Researcher: The target is a DNA-binding transcriptional ArsR family regulator from Phyllobacterium.

Target sequence: MSEVDIFKALADPTRRAVFERLADGEKNATELREGFSLSQPAMSQHLAVLRSAGLVAEQKSGRHVHYRVNPDGLAQLHQWLHRYRAFWPQRVDELKQLLKEMDQ

Starting minibinder: MDILKFLIEEIAELSGDPEEVVSIFTELFERGREKGKAGEAEFVLFWVASPPSELRSPEAREKIKEILRSILQ

Modelled complex:
Amino acid sequence: MSEVDIFKALADPTRRAVFERLADGEKNATELREGFSLSQPAMSQHLAVLRSAGLVAEQKSGRHVHYRVNPDGLAQLHQWLHRYRAFWPQRVDELKQLLKEMDQ
Amino acid sequence: MDILKFLIEEIAELSGDPEEVVSIFTELFERGREKGKAGEAEFVLFWVASPPSELRSPEAREKIKEILRSILQ
């Protein structure tokens, strides 16, 4: 599992919304779909990507599968941002340079 | 949890220029929504936040400039 996988998993607006909804509490796939215009296979694919990135975990509760946020996944994103802190001034400077270039 | 807000706030703090960074992205998202280009505004944020990868190519940089023009001009 890499930082690129976590970043890719959260770059999709629908997958972000699914993740954020799970942050409110664990849910089964039917409960998750109630806020989205997604088929069951499409929701399952988003959940698979989030699980593969370590952001979401499956948990069995009786006969049902529930999904929840994996606290280790967010910790890895936090650690990535802070591990590479020397990066961020340069990245912001690059954005500012592009903003100057578009004025021309 | 709002992931976009989380990313903006972390980058702003870690860059050392938090007020300017927040101002840039606030304007970008506001104008992006007005022009129906919210997805493009999000792409700029994720480009800034991306790990070193093919997302940092000269081609990607030109795409970001085009997005910025389309939203801010």

Modeller: All the structures and binding effects we discuss are computed predictions, not measurements.

Researcher: Does Phe46→Val + Trp47→His + Leu68→Ala make this binder stickier to the target?

Modeller: No, it is predicted to be far less sticky, so the start remains the running best. Binder Phe46 rests against target Phe7, Leu10, Ala11 and Arg16, while binder Trp47 and Leu68 meet target Leu98. Shrinking all three probably removes too much hydrophobic surface, though the candidate has no reliable bound structure to inspect.

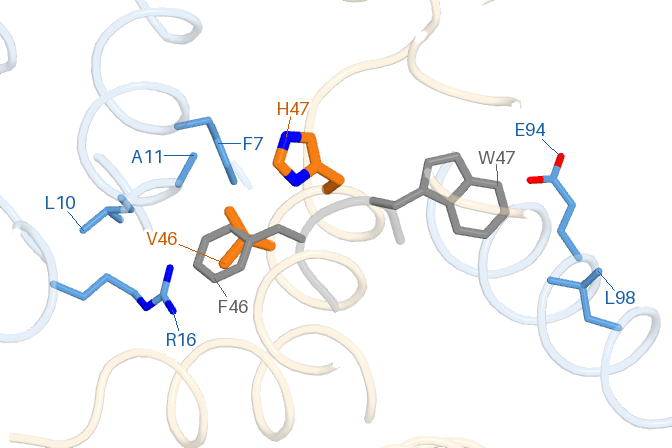
Phe46→Val + Trp47→His, with old side chains in gray, new ones in orange, and target residues including Phe7, Arg16 and Leu98 in blue. The close-ups each come from a single predicted structure, whose polar contacts are dashed; some don't hold up in repeat predictions, and the text doesn't count them.

Researcher: Should Pro52→Trp + Leu72→Ala bind worse than the running best?

Modeller: Yes, it is expected to bind worse. Binder loop position 52 trades target Phe87 for a hydrogen bond to target Asp5, and the shortened residue 72 lets go of target Met102. The polar gain may not repay the nonpolar losses.

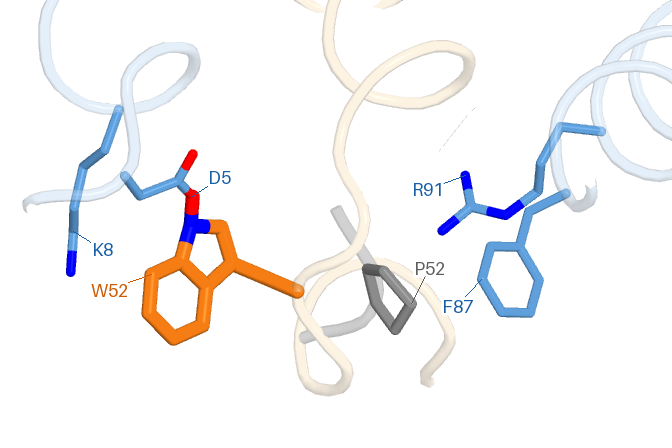
Pro52→Trp near target Asp5, Lys8, Phe87 and Arg91.

Researcher: Would you keep Lys65→Leu + Arg69→Lys or drop it?

Modeller: Keep it as the running best; predicted binding improves. In binder helix 4, position 65 gives up its salt bridge to target Glu101, but leucine lies against target Leu98, Glu101 and Met102. Binder Lys69 retains the Met102 contact. This stretch may value nonpolar coverage above that charge pair.

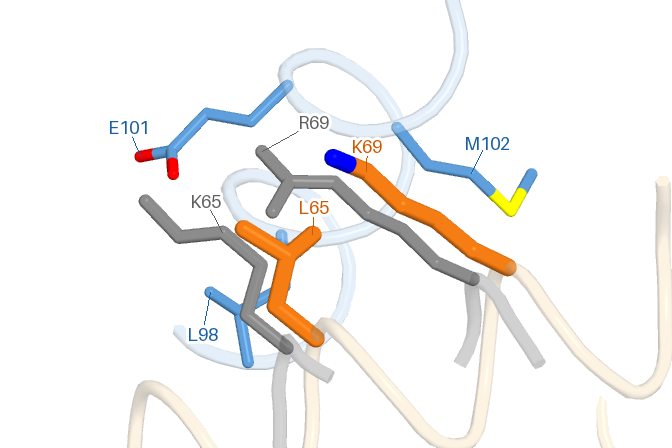
Lys65→Leu + Arg69→Lys beside target Leu98, Glu101 and Met102.

Researcher: Is the binder stickier with Phe46→Lys + Gln73→Glu?

Modeller: No, less sticky in the prediction. Binder Lys46 leaves the patch around target Phe7, plausibly because a positive charge suits neither its hydrophobic residues nor target Arg16. The binder's terminal residue also loses its hydrogen bond to the backbone of target Met102.

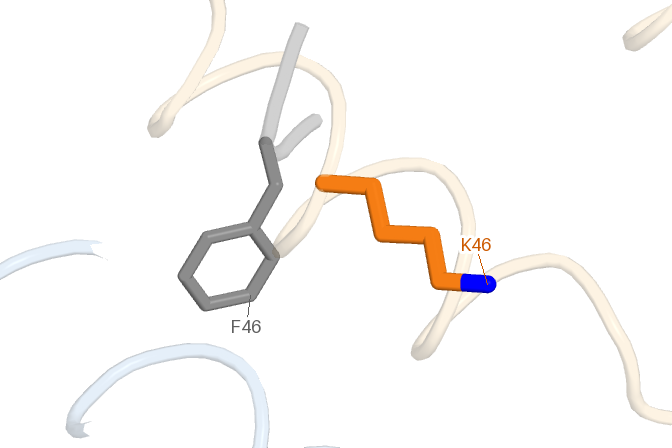
Phe46→Lys, with the old binder overlaid on the new pose.

Researcher: Would Ala49→Leu + Pro52→Gln weaken binding?

Modeller: No, computed binding is about the same, and the running best stays. Leu49, in binder helix 3, settles against target Phe7, Trp80 and Trp88, which alanine only grazes. Binder position 52 meanwhile loses target Tyr84 and Phe87, so gain and loss may cancel.

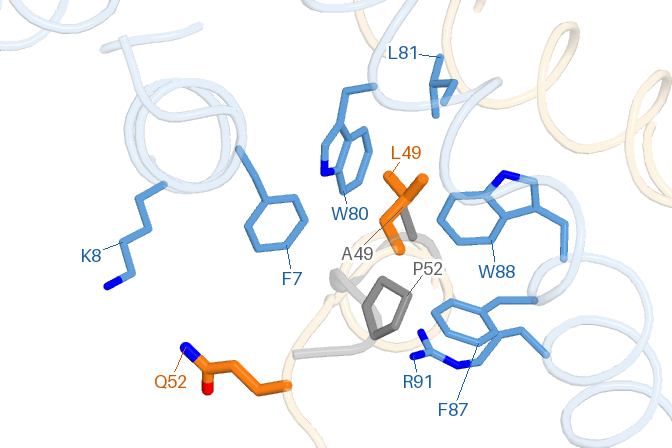
Ala49→Leu + Pro52→Gln among target Phe7, Trp80, Phe87 and Trp88.

Researcher: Do we keep or drop Leu4→Val + Asp17→Met + Ser50→Ala?

Modeller: Keep it; modelled binding improves, and all three carry forward. Binder loop position 17 swaps a salt bridge with target Lys96 for nonpolar contact with target Pro89 and Val92. Binder Ala50 keeps the backbone hydrogen bond to target Arg91, losing serine's side-chain bond and its contact with target Phe7. Binder Val4 only brushes target Arg16. Methionine's packing could explain the gain, but no candidate isolates it.

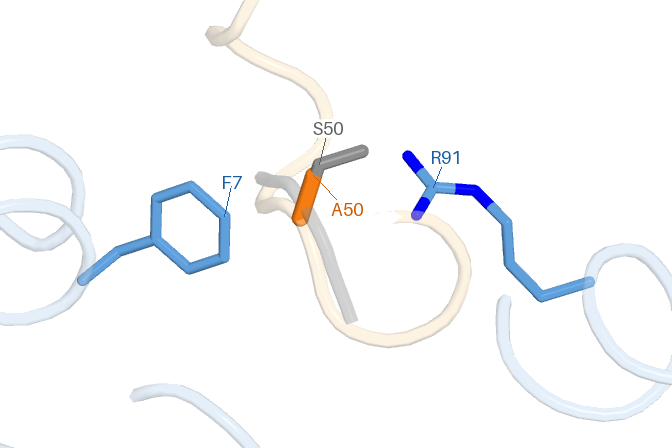
Ser50→Ala beside target Phe7 and Arg91.

Researcher: Does Leu14→Phe + Phe46→Trp + Val48→Ile make it stickier?

Modeller: No, it is computed to be less sticky. In binder helix 1, Phe14 loses target Leu81 and His82. Binder Trp46 reaches only the partners phenylalanine already has, and Ile48 adds packing against target Arg91. The extra bulk may unsettle helix 1, which also loses contact with target Leu77.

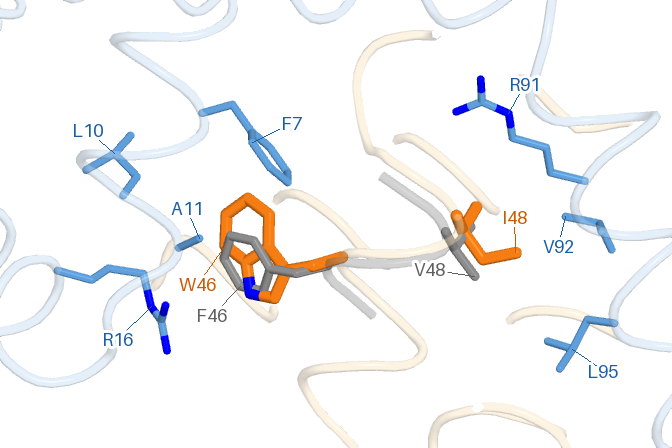
Phe46→Trp + Val48→Ile with target Phe7, Arg16, Arg91 and Leu95.

Researcher: Should Ser15→Thr + Ala50→Glu fall below the running best?

Modeller: Yes, predicted binding is worse. Binder Glu50 picks up target Phe7, but binder Thr15 loses target Val92 and nearby Met17 loses target Pro89. Perhaps branched threonine fits poorly at the end of helix 1, though either replacement could be responsible.

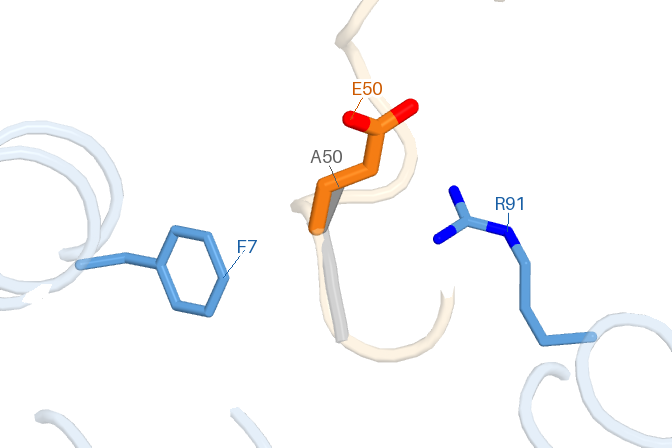
Ala50→Glu beside target Phe7 and Arg91.

Researcher: Would you keep Phe6→Tyr + Leu68→Phe or drop it?

Modeller: Keep it; binding is expected to improve, making this the running best. Tyr6, in binder helix 1, preserves the ring's contacts with target Leu77 and Leu81 and adds a hydrogen bond to target His78. Phe68, in helix 4, extends from target Leu98 and Leu99 to Leu95 and Met102, a nonpolar surface that seems suited to a broad ring. Either or both may help.

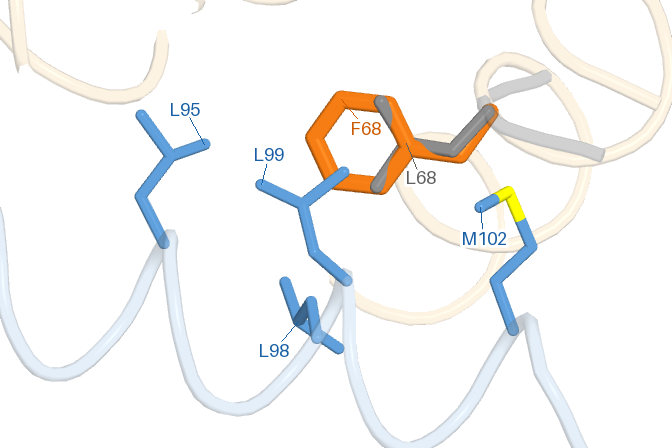
Leu68→Phe among target Leu95, Leu98, Leu99 and Met102.

Researcher: Does Ile64→Trp + Lys69→Met + Gln73→Leu add stickiness?

Modeller: No, predicted stickiness falls sharply. Binder position 64 shifts from target Leu98 to Leu95, position 69 leaves target Met102, and position 73 loses its hydrogen bond there. The salt bridge from binder Arg56 to target Glu94 also goes, while binder Arg31 pairs with target Asp103, suggesting that this target helix sits differently.

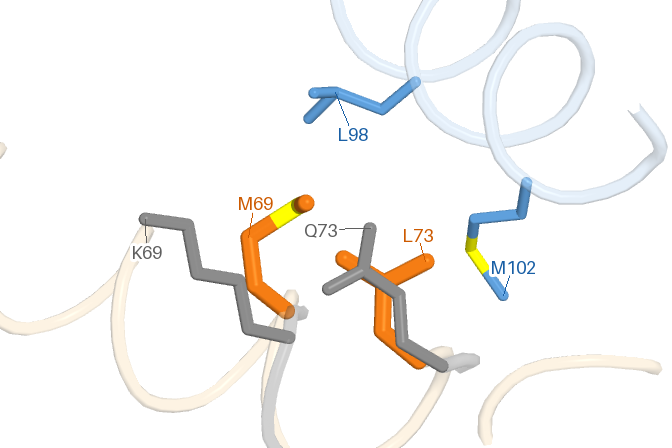
Lys69→Met + Gln73→Leu near target Leu98 and Met102, with the old binder overlaid on the new pose.

Researcher: Should Phe25→Tyr + Val48→Phe bind worse than the running best?

Modeller: Yes, worse as modelled. Both binder positions still touch target Leu95, and Phe48 adds packing against target Arg91 and Val92, while binder Ser15 loses Val92. Crowding is possible, but the contacts don't clearly explain the decline.

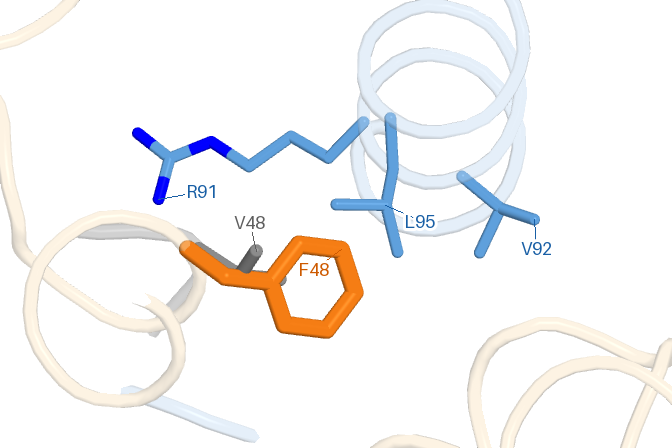
Val48→Phe beside target Arg91, Val92 and Leu95.

Researcher: Keep or drop Pro51→Leu + Gln73→His?

Modeller: Drop it; predicted binding suffers badly. Binder Pro51 nestles against target Glu3, Val4, Phe7 and Trp80. Leucine keeps only Trp80 of these and turns toward target Tyr84 and Arg91, while binder His73 loses target Met102. Proline's rigid ring may hold the loop against the target's N-terminal helix.

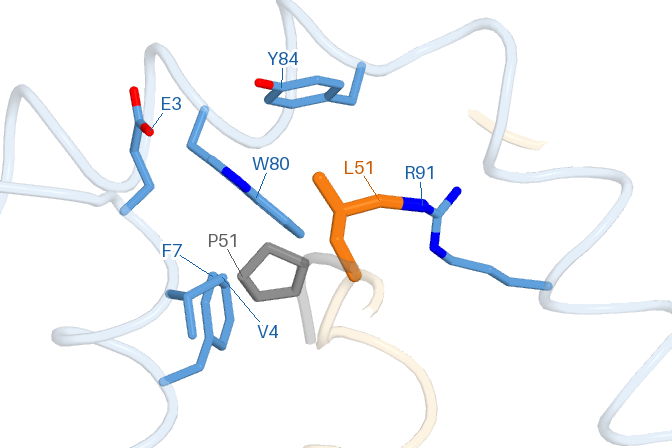
Pro51→Leu among target Glu3, Val4, Phe7, Trp80, Tyr84 and Arg91.

Researcher: Is Tyr6→Phe + Gln73→Tyr any stickier?

Modeller: No, it is expected to be less sticky. Without its hydroxyl, binder position 6 touches target His78 but cannot hydrogen-bond to it. Binder Tyr73 bonds to the backbone of target Met102 and Asp103, yet binder Arg61 and Ile64 slip off target Leu98. The cost could lie at either end.

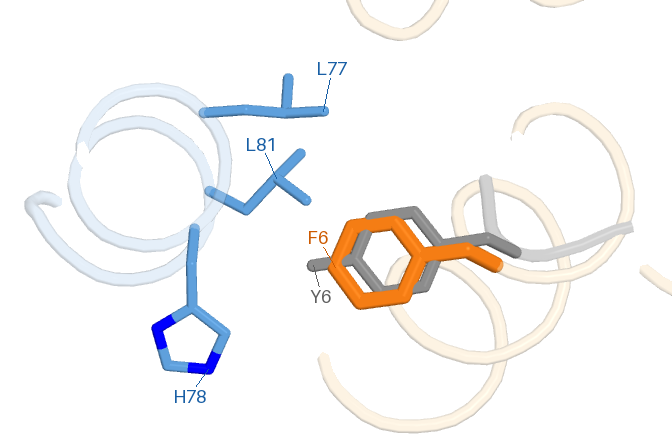
Tyr6→Phe beside target Leu77, His78 and Leu81.

Researcher: Would Leu14→Met + Arg61→Gly bind less well?

Modeller: Yes, far less well in the prediction. Binder Met14 trades target Leu81 and His82 for Arg85. Binder Gly61 loses the salt bridge to target Glu101 and hardly reaches target Leu98. Glycine's flexibility may also loosen helix 4.

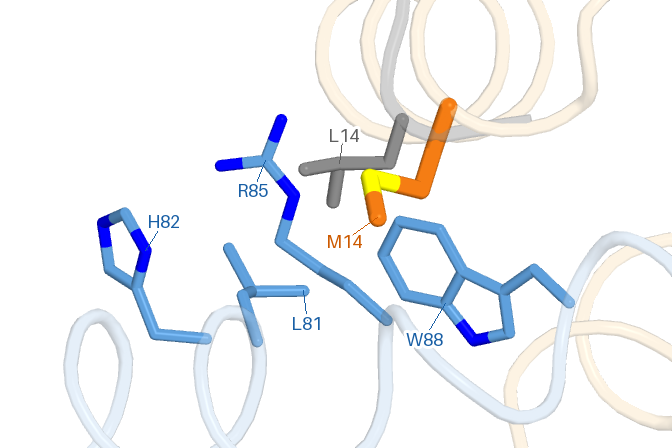
Leu14→Met near target Leu81, His82, Arg85 and Trp88.

Researcher: Would you keep Glu42→Tyr + Phe46→Val or drop it?

Modeller: Drop it; computed binding suffers greatly. In binder helix 3, Val46 reaches only target Phe7. Binder Tyr42 takes over target Leu10, Ala11 and Arg16, but forfeits the salt bridge to Arg16. Covering the same residues apparently cannot substitute for the original ring and charge pair.

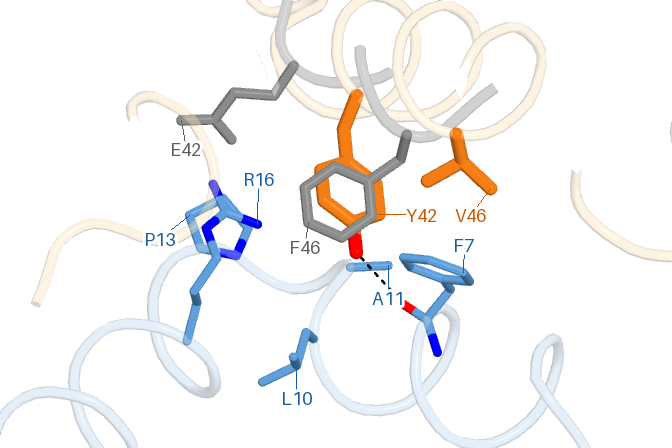
Glu42→Tyr + Phe46→Val with target Phe7, Leu10, Ala11 and Arg16.

Researcher: Does Ile24→Tyr + Glu42→Arg + Ile64→Glu make the binder stickier?

Modeller: No, it is predicted to be much less sticky. No dependable complex emerges, so only the old contacts offer clues. Binder Arg42 would face target Arg16 with a like charge, Glu64 would put an acid against target Leu98, and Tyr24, in helix 2, might crowd target Leu95 and Leu99.

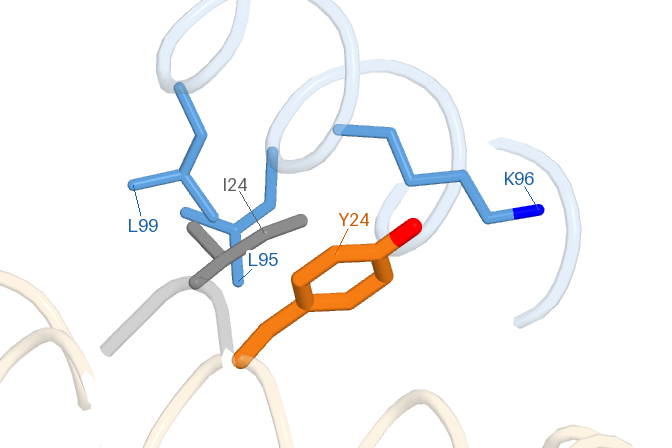
Ile24→Tyr near target Leu95, Lys96 and Leu99.

Researcher: Should Phe46→Leu + Val48→Tyr + Pro51→Ser bind worse than the running best?

Modeller: Yes, it is expected to bind much worse. Binder Leu46 misses target Phe7, and binder Ser51 keeps only target Trp80, letting go of Glu3, Val4 and Phe7. Binder Tyr48 lies against target Arg91 but loses the backbone hydrogen bond to it. Uncovering Phe7 from two sides may account for much of the loss.

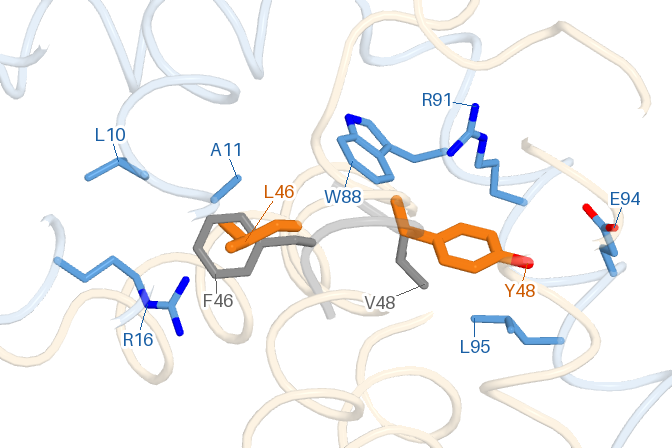
Phe46→Leu + Val48→Tyr with target Leu10, Arg16, Arg91 and Leu95.

Researcher: Do we keep or drop Ala49→Lys + Leu55→Ala?

Modeller: Drop it; modelled binding is far worse, and the candidate's placement is uncertain. Binder Ala49 touches target Phe7 and makes a backbone hydrogen bond with target Trp80, while binder Leu55 leans on target Lys8. The new lysine may bury a charge among aromatic rings, and Ala55 may be too short to reach.

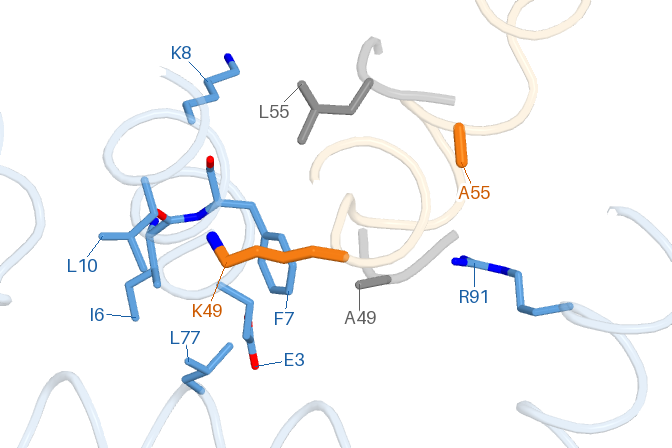
Ala49→Lys + Leu55→Ala overlaid on the earlier design's pose, near target Phe7, Lys8 and Leu10.

Researcher: Does Ala50→Pro + Leu55→Pro + Lys63→Arg make the binder stickier?

Modeller: No, expected stickiness falls steeply. Binder Pro50 loses the backbone hydrogen bond to target Arg91, and Pro55 leaves target Lys8. Binder Pro51 also loses target Glu3 and Phe7, suggesting that the added prolines distort the loop. Binder position 63 has no lasting target contact either way.

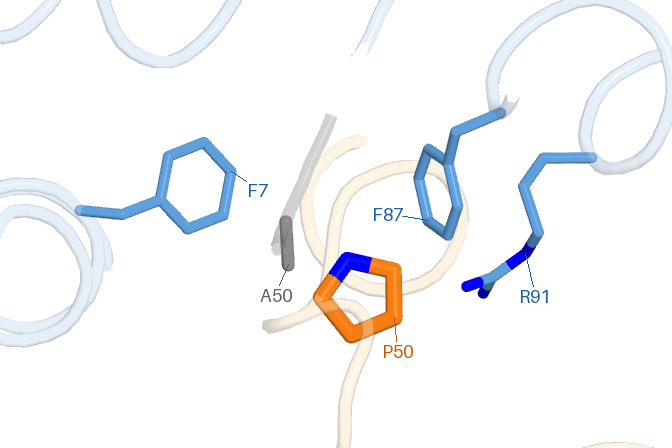
Ala50→Pro beside target Phe7, Phe87 and Arg91.

Researcher: Which design comes out best overall?

Modeller: The one carrying Leu4→Val + Phe6→Tyr + Asp17→Met + Ser50→Ala + Lys65→Leu + Leu68→Phe + Arg69→Lys. It is predicted to bind far better than the start, and its interface is modelled with confidence.

Final sequence: MDIVKYLIEEIAELSGMPEEVVSIFTELFERGREKGKAGEAEFVLFWVAAPPSELRSPEAREKILEIFKSILQ

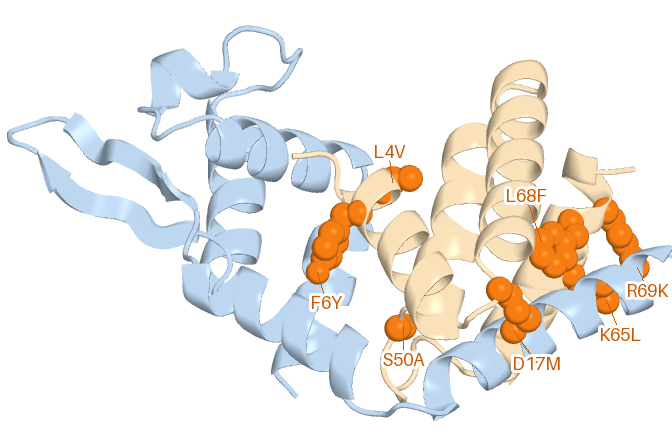
The final complex, with the target in pale blue, the binder in pale orange, and side chains that differ from the start as orange spheres.

Researcher: What does this target want from a binder?

Modeller: The predictions favor close nonpolar packing, though replacements come in groups, so each position's role is an inference. Along target Leu95, Leu98, Leu99 and Met102, they favor binder Phe68 with aliphatic side chains at 24, 64 and 65. Around target Phe7, they favor binder Phe46, Pro51 and a nonpolar residue at 49. Binder Tyr6 and Leu14 suit the surface around target Leu81, and binder Met17 suits target Pro89 and Val92.

They also favor preserving the salt bridges from binder Glu42 to target Arg16 and from binder Arg61 to target Glu101, the backbone bonds from binder 48 and 50 to target Arg91, and binder Gln73's bond to the backbone of target Met102. They disfavor shrinking binder 46, placing positive charge at 42, 46 or 49, enlarging 48, and adding prolines to the loop after helix 3.